Biochemist: The target is a four helix bundle protein.

Target sequence: MNDIIVMRNFRELEVWKEGRILVKKTYNLTKILPETERYGLTSQINRCAVSIPANIAEGCGKDSNKDFARFLQMSLGSSYELETHLILCEDLRFIAPEELEPIIDSIQLLQRRIASLIKYNKS

Starting minibinder sequence: SESYEALRARARDLYTKVLVQKDKIQISGGDDDEDDEEILHQLMDEFEKAIKEYIKRAKERGDDAEEKDSKQMLQLVKEIRAKHQ

Co-folded model of the target and the binder:
């Protein structure tokens, strides 16, 4: 084989590394939710957060840029779901707005990065 | 002159662009062209200029959280630069 095989190493992607940091921030934040939400919003929020880096990594293992972009789109979708659930925590007064602001900011920055990579892999 | 909030927004936009450009190069996997590496270096230069000024202003205001976060961003970009000589 004379060509260098191009491999998507998910461990080297900054977007994947930030997804892991976001999971850690999310789990720390959901500790303050009421115990009655253990199988409600706490479970849903943590699952959405885990899906963000998980879908990025799974996409890196796909054969085509189209499939990679599809998994990036799934990751982006999970980030929108996460943001929505966190806003619901504010609506229900489980979390104060000022405690949400830093993590919402992080989510939105990550969304922009994922969206840019989706555009790149569709070209 | 650029406000504290405007400088923050510009520095964070540049940070996002650096990280996206680095990931684009990583996704292409050694199929890099010279232009992509030049774009990364230009973005890193612009970011470092903006974030260093932002850190200076954060120090002057006693904004410890912003100073700490901004120094972490700068450190990450310096590590990226070291790998992309």
């Amino acid at each position: 084989m004379n060509d260098i095989i191009v491999m998507r190493n998910f461990r080297e992607l900054e977007v994947w590394k930030e997804g892991r940091i976001l999971v850690k921030k999310t789990y720390n934040l959901t500790k303050i939710l009421p115990e009655t939400e253990r199988y409600g919003l706490t479970s849903q929020i943590n699952r959405c957060a885990v899906s963000i880096p998980a879908n990025i990594a799974e996409g890196c293992g796909k054969d085509s840029n189209k499939d990679f972009a599809r998994f990036l789109q799934m990751s982006l979708g999970s980030s929108y779901e996460l943001e929505t659930h966190l806003i619901l925590c504010e609506d229900l007064r489980f979390i104060a707005p000022e405690e949400l602001e830093p993590i919402i900011d992080s989510i939105q920055l990550l969304q922009r990065r994922i969206a840019s990579l989706i555009k790149y892999n569709k070209s | 002159s650029e406000s504290y909030e405007a400088l923050r927004a510009r520095a964070r936009d540049l940070y996002t662009k650096v990280l996206v450009q680095k990931d684009k190069i990583q996704i292409s996997g050694g199929d890099d062209d010279e232009d992509d590496e030049e774009i990364l270096h230009q973005l890193m230069d612009e970011f470092e200029k903006a974030i260093k000024e932002y850190i200076k202003r954060a120090k002057e205001r006693g904004d410890d959280a912003e100073e700490k976060d901004s120094k972490q961003m700068l450190q990450l970009v310096k590590e990226i630069r070291a790998k992309h000589q």

Structural biologist: The structures and binding effects here are model predictions, so experiments might show something different.

Biochemist: How would you describe the impact of the binder mutation p.Ala82Lys?

Structural biologist: Negligible, the predictions suggest. Neither alanine nor lysine at this helix 3 position keeps contact with the target. The starting design remains our template, the best design so far.

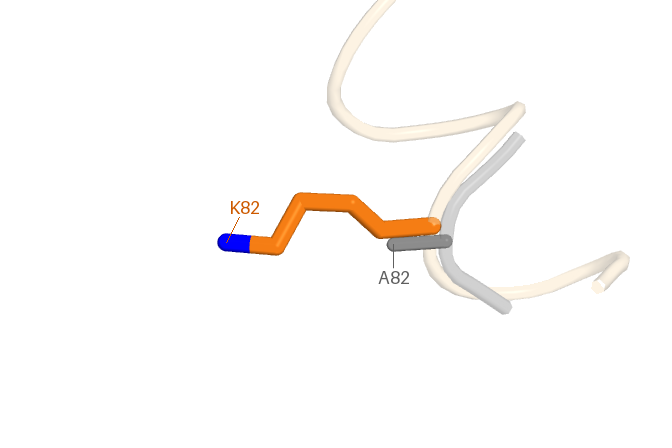
Close-up of p.Ala82Lys, with the old side chain gray and the new one orange; target residues, blue when drawn, are out of range. These views use one predicted model apiece and draw its polar contacts as dashes; the text counts only contacts that most of the models share.

Biochemist: True or false: p.Asp31Met costs some binding.

Structural biologist: False; predicted binding is retained. Neither loop residue holds onto the target. Binder Ile80 loses its packing against target Glu14, apparently at little cost. The template stays.

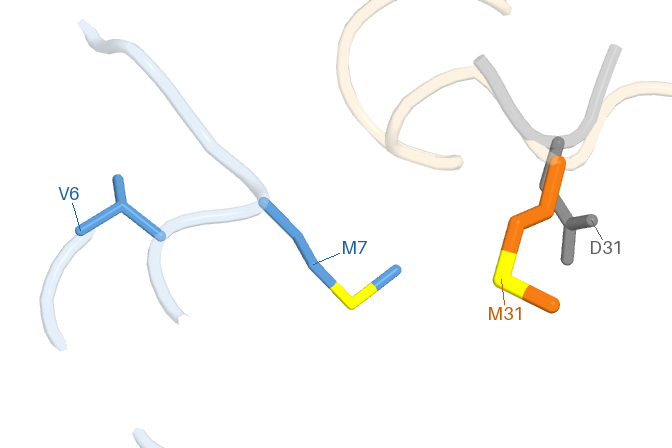
Close-up of p.Asp31Met with target Val6 and Met7.

Biochemist: Is p.Gln26Val an improvement or a regression?

Structural biologist: A predicted improvement, and it becomes the template. On helix 1, both side chains rest against target Glu12 and Leu13. With the partners unchanged, my inference is that compact, nonpolar valine suits that leucine better than flexible, polar glutamine.

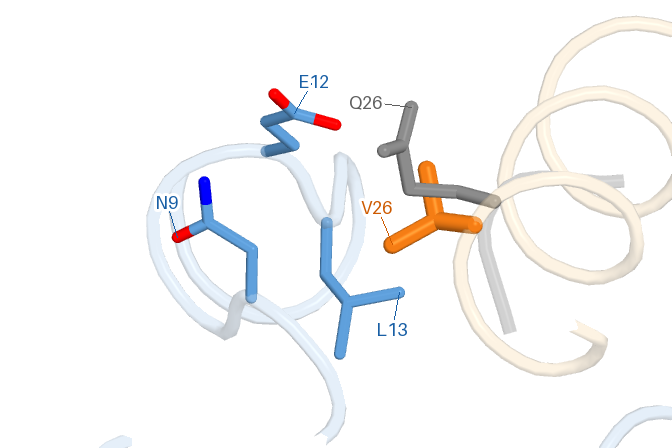
Close-up of p.Gln26Val with target Asn9, Glu12 and Leu13.

Biochemist: Is p.Glu79Lys favourable for binding?

Structural biologist: Neutral, as modelled. It reverses a charge on helix 3, but neither residue engages the target, and it is not carried forward.

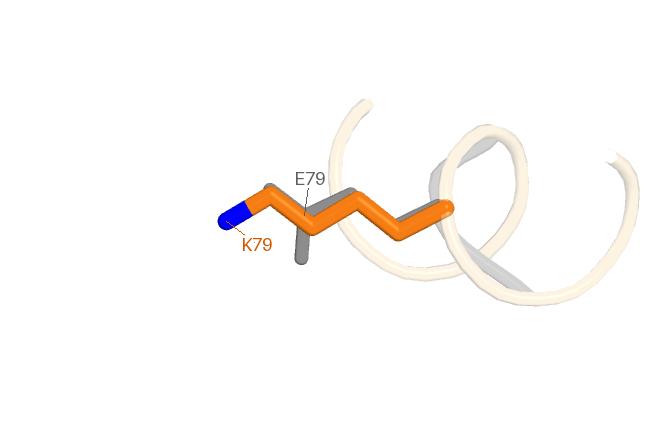
Close-up of p.Glu79Lys.

Biochemist: Should p.Lys22Met bind worse than the template?

Structural biologist: Yes, it is predicted to. On helix 1, binder Lys22 hydrogen-bonds to the backbone of target Glu12 and both packs and forms a salt bridge with target Glu14. Methionine only grazes that glutamate. Losing these interactions seems to outweigh any relief from the like charge of target Lys17, so lysine stays.

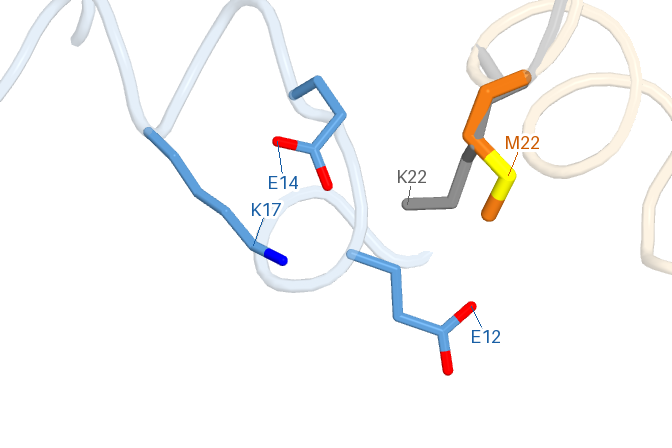
Close-up of p.Lys22Met with target Glu12, Glu14 and Lys17.

Biochemist: Tell me plainly whether p.Lys22Asn with p.Lys24Trp helps or harms.

Structural biologist: It harms predicted binding, so neither is kept. Asparagine loses lysine's hydrogen bond and salt bridge, scarcely reaching target Glu14. Tryptophan, also on helix 1, keeps target Tyr120 and adds Asn121. Binder Val20 gains packing, while binder Arg12, Leu19 and Ile80 lose some. Removing binder Lys22 could explain the result, as with methionine, but tryptophan's own effect is unresolved.

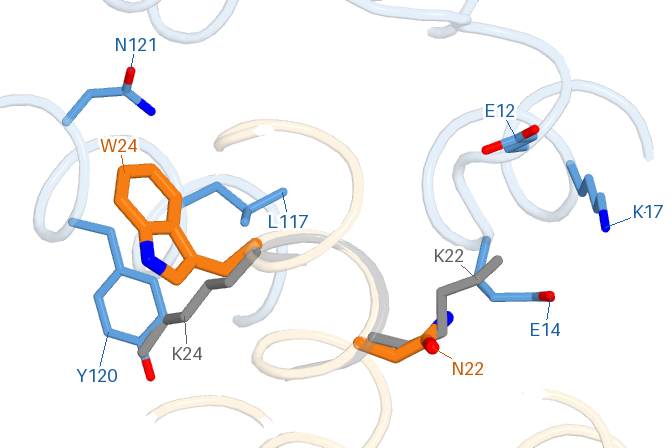
Close-up of p.Lys22Asn and p.Lys24Trp with target Glu12, Glu14, Tyr120 and Asn121.

Biochemist: What impact does p.Ala50Val have?

Structural biologist: A negligible one on computed binding. This helix 2 position has no lasting target contact with either side chain, and the template is unchanged.

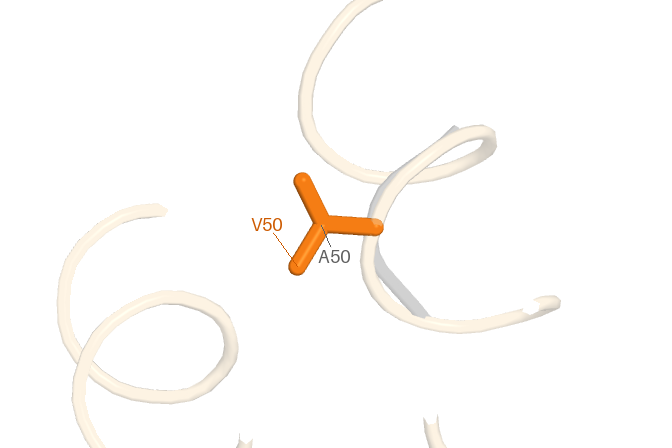
Close-up of p.Ala50Val.

Biochemist: True or false: p.Asp23Gly with p.Ser28Phe costs binding.

Structural biologist: True; the predicted loss is large, and both are discarded. Binder Asp23 nestles against target Leu13, Glu14 and Leu117 and hydrogen-bonds to the backbone of Glu14 and Val15. Binder Ser28, also on helix 1, merely brushes target Tyr120. The variant cannot be placed reliably, so its contacts are unknown. I suspect the missing aspartate, though this trial cannot separate the mutations.

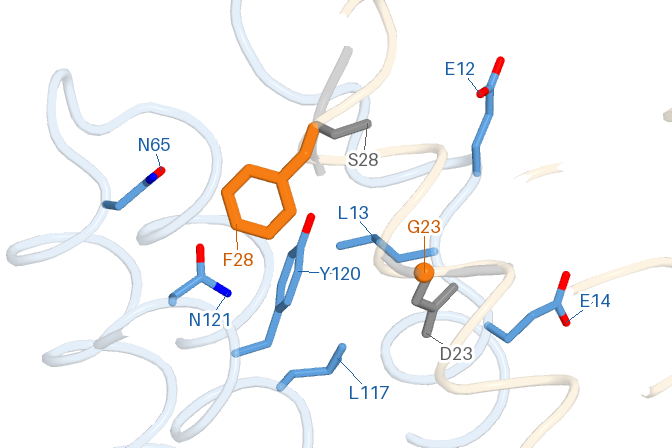
Close-up of p.Asp23Gly and p.Ser28Phe, overlaid on the template's pose, with target Leu13, Glu14, Leu117 and Tyr120.

Biochemist: Is p.Arg12Tyr with p.Val26Gln an improvement or a regression?

Structural biologist: A predicted regression, so the template stands. On helix 1, tyrosine loses the packing that binder Arg12 has with target Leu109. Glutamine still touches target Glu12 and Leu13, but reverses the earlier beneficial mutation, so the blame need not fall on tyrosine.

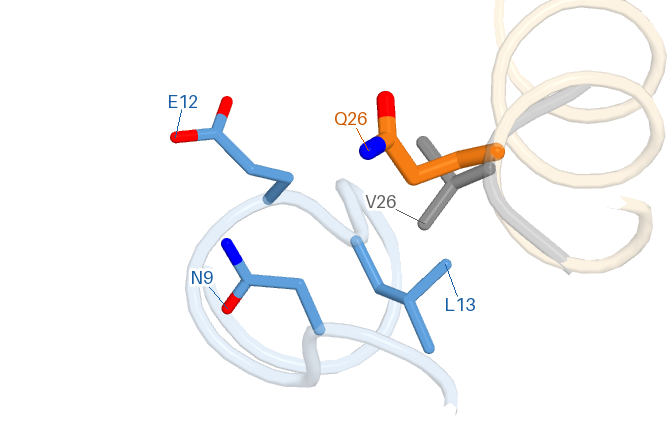
Close-up of p.Val26Gln with target Asn9, Glu12 and Leu13.

Biochemist: Could you say whether p.Lys52Ile is favourable?

Structural biologist: Neither favourable nor harmful in the predictions. Both residues lack a stable target partner from this spot on helix 2, and the template keeps lysine.

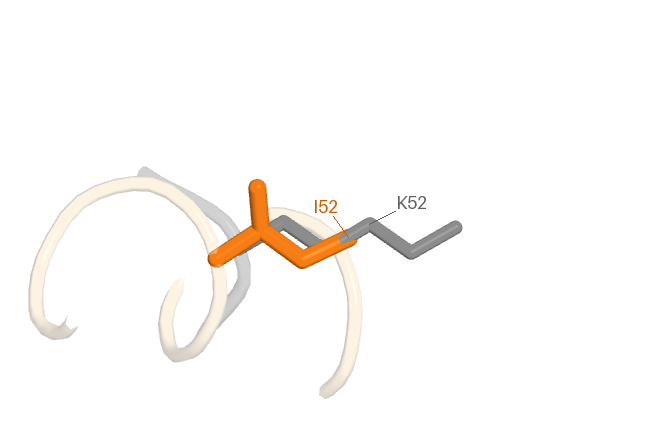
Close-up of p.Lys52Ile.

Biochemist: Should p.Ile39Glu with p.Glu66Gln bind worse than the template?

Structural biologist: No, it is expected to bind better, and both mutations join the template. These positions, on helices 2 and 3 respectively, make no consistent target contact before or after. Binder Asp69 now lies near target Asp105, a like charge. The contacts do not explain this gain.

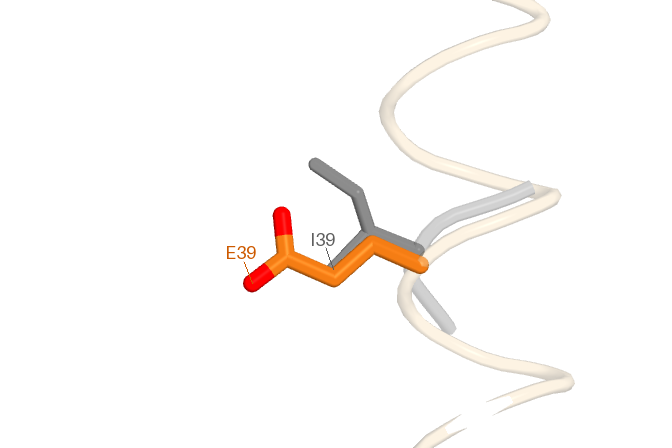
Close-up of p.Ile39Glu.

Biochemist: Does p.Thr16Val with p.Val18Ala help or harm?

Structural biologist: It helps modelled binding, and both helix 1 mutations are carried forward. Threonine leans on target Arg113; valine, with a methyl replacing the hydroxyl, also reaches Arg112. Binder position 18 stays out of steady contact. Binder Asp13 gains a salt bridge with target Arg112, and binder Lys22 is no longer close to target Lys17. Valine may suit the arginines' hydrocarbon stems, but neither mutation is tested alone.

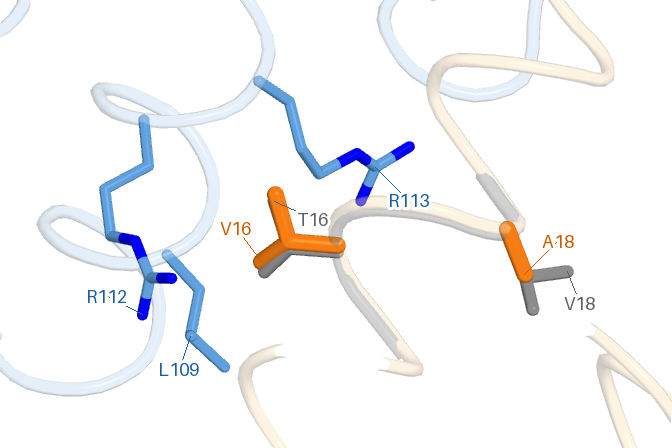
Close-up of p.Thr16Val and p.Val18Ala with target Leu109, Arg112 and Arg113.

Biochemist: How would you describe the impact of p.Val20Asp?

Structural biologist: Negative, by prediction, so valine stays. From helix 1, valine packs against target Arg113 and Ser116. Aspartate instead forms a salt bridge with the arginine and a hydrogen bond with the serine. Binder Asp23 also pairs with that arginine, while binder Lys22 again approaches target Lys17. Plausibly, the new bonds fail to repay the lost packing and the cost of stripping water from a carboxylate.

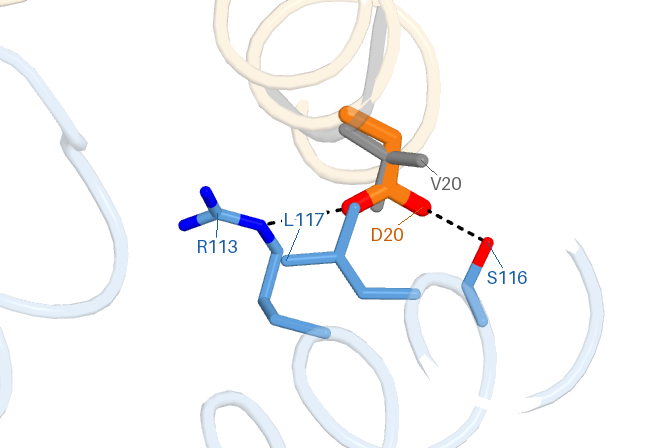
Close-up of p.Val20Asp with target Arg113, Ser116 and Leu117.

Biochemist: True or false: p.Leu19Ala with p.Asp69Ser costs binding.

Structural biologist: True, computed binding falls, and neither is kept. On helix 1, alanine touches target Arg113 as leucine does. On helix 3, serine removes the like charge near target Asp105. Binder Tyr15 gains a hydrogen bond to target Arg113, and binder Lys22 packs against target Glu14. Those contacts do not explain the decline; leucine's lost bulk might, though its effect is not isolated.

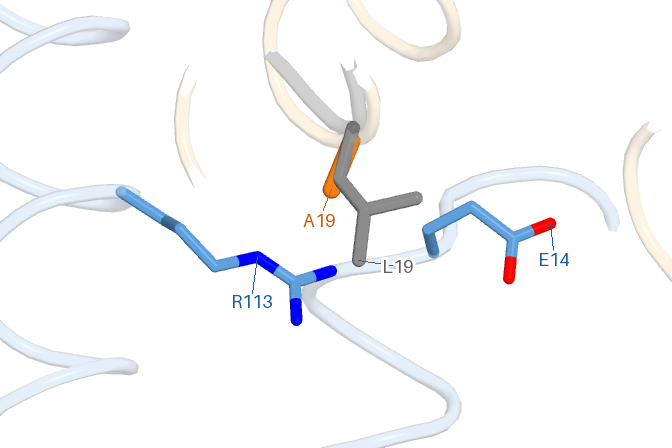
Close-up of p.Leu19Ala with target Glu14 and Arg113.

Biochemist: Is p.Asp23Phe an improvement or a regression?

Structural biologist: A large predicted regression, so the template holds. No trustworthy bound arrangement emerges. Phenylalanine's ring cannot reproduce aspartate's hydrogen bonds to the backbone of target Glu14 and Val15. This single mutation shows that the position matters, and since the glycine variant also fares badly, lost bonding is a likelier shared cause than bulk.

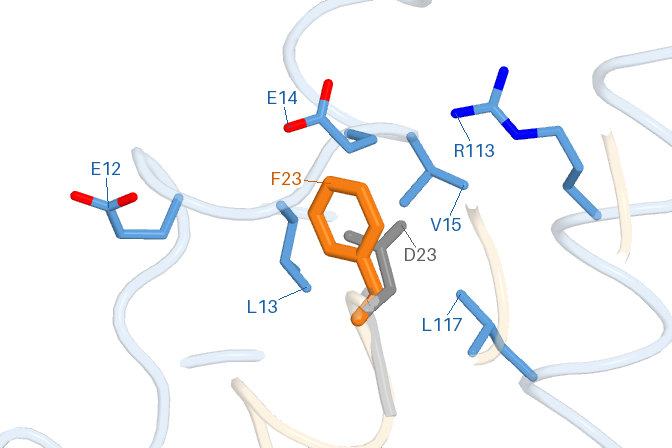
Close-up of p.Asp23Phe, overlaid on the template's pose, with target Leu13, Glu14, Val15 and Leu117.

Biochemist: Is p.Asp23Ala with p.Lys71Glu favourable?

Structural biologist: No, it is predicted to be strongly unfavourable, and both are dropped. Again the binder has no dependable placement. Binder Lys71, on helix 3, has no regular target contact to lose, whereas alanine removes aspartate's bonds to the target backbone. That points to binder position 23, without clearing the other mutation.

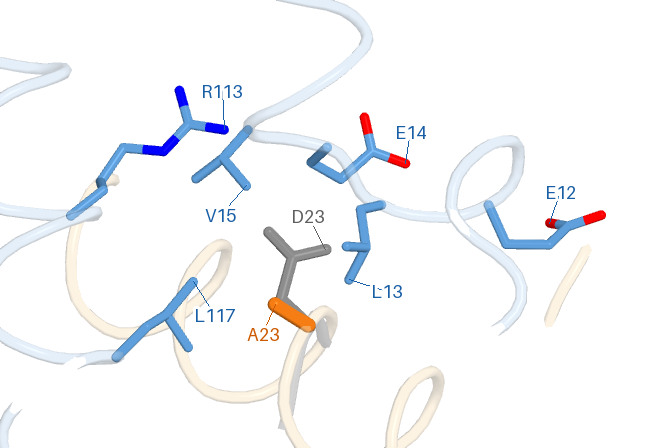
Close-up of p.Asp23Ala, overlaid on the template's pose, with target Leu13, Glu14, Val15 and Leu117.

Biochemist: Should p.Leu19Glu with p.Val26Trp bind worse than the template?

Structural biologist: Yes, far worse in the predictions, so neither is adopted. Glutamate trades leucine's packing on target Arg113 for a salt bridge, but presses against the negative target Glu14 and Glu18. Tryptophan keeps target Leu13, loses Glu12 and reaches Arg8, Asn9 and Cys60, adding hydrogen bonds. Other helix 1 contacts shift too. Charge repulsion, an oversized ring or both could be responsible.

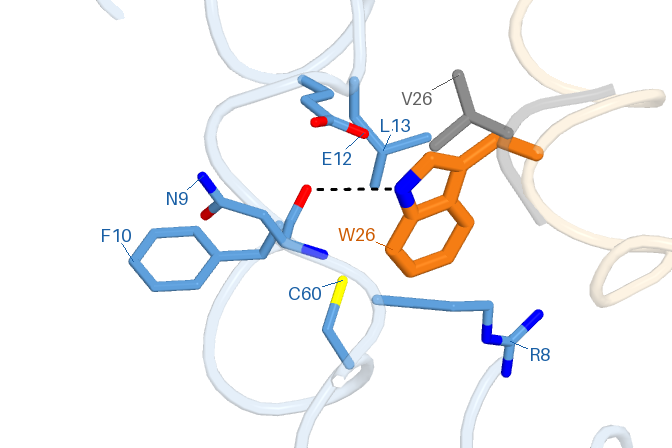
Close-up of p.Val26Trp with target Arg8, Asn9, Glu12, Leu13 and Cys60.

Biochemist: Which design is best overall?

Structural biologist: The template carrying p.Thr16Val, p.Val18Ala, p.Gln26Val, p.Ile39Glu and p.Glu66Gln. It is predicted to bind far better than the start, with a confidently modelled interface.

Final sequence: SESYEALRARARDLYVKALVQKDKIVISGGDDDEDDEEELHQLMDEFEKAIKEYIKRAKERGDDAQEKDSKQMLQLVKEIRAKHQ

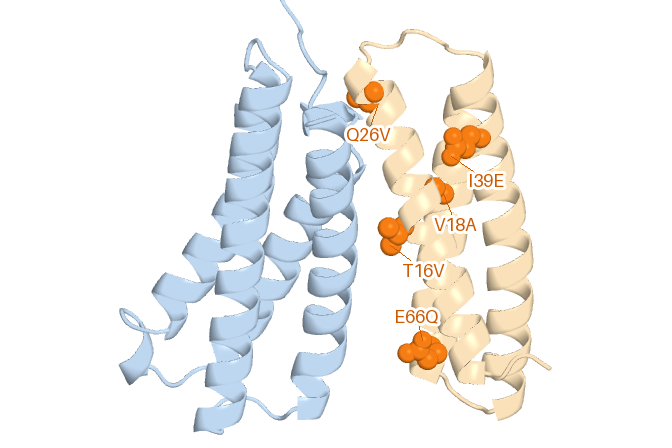
The final complex, with the target pale blue, the binder pale orange and the mutated side chains as orange spheres.

Biochemist: What does this target want from a binder?

Structural biologist: The predictions favour an interface carried by helix 1. Its polar anchors are binder Asp23, bonding to the backbone of target Glu14 and Val15, and binder Lys22, pairing with target Glu14 and the Glu12 backbone.

Around them, they favour modest nonpolar side chains: binder Val16, Leu19 and Val20 around target Arg113, and binder Val26 against target Glu12 and Leu13. Further contacts, not tested separately, join binder Arg8 and Arg12 to target Asp105, binder Asp13 to target Arg112, binder Lys24 to target Tyr120, and binder Ile27 to target Phe68.

They argue against replacing either anchor or putting aspartate at binder position 20. Less certainly, since these mutations come in pairs, they discourage alanine or glutamate at 19 and tryptophan at 26. Mutations away from the interface mostly change little, though one pair helps, and extra contacts alone do not ensure better predicted binding.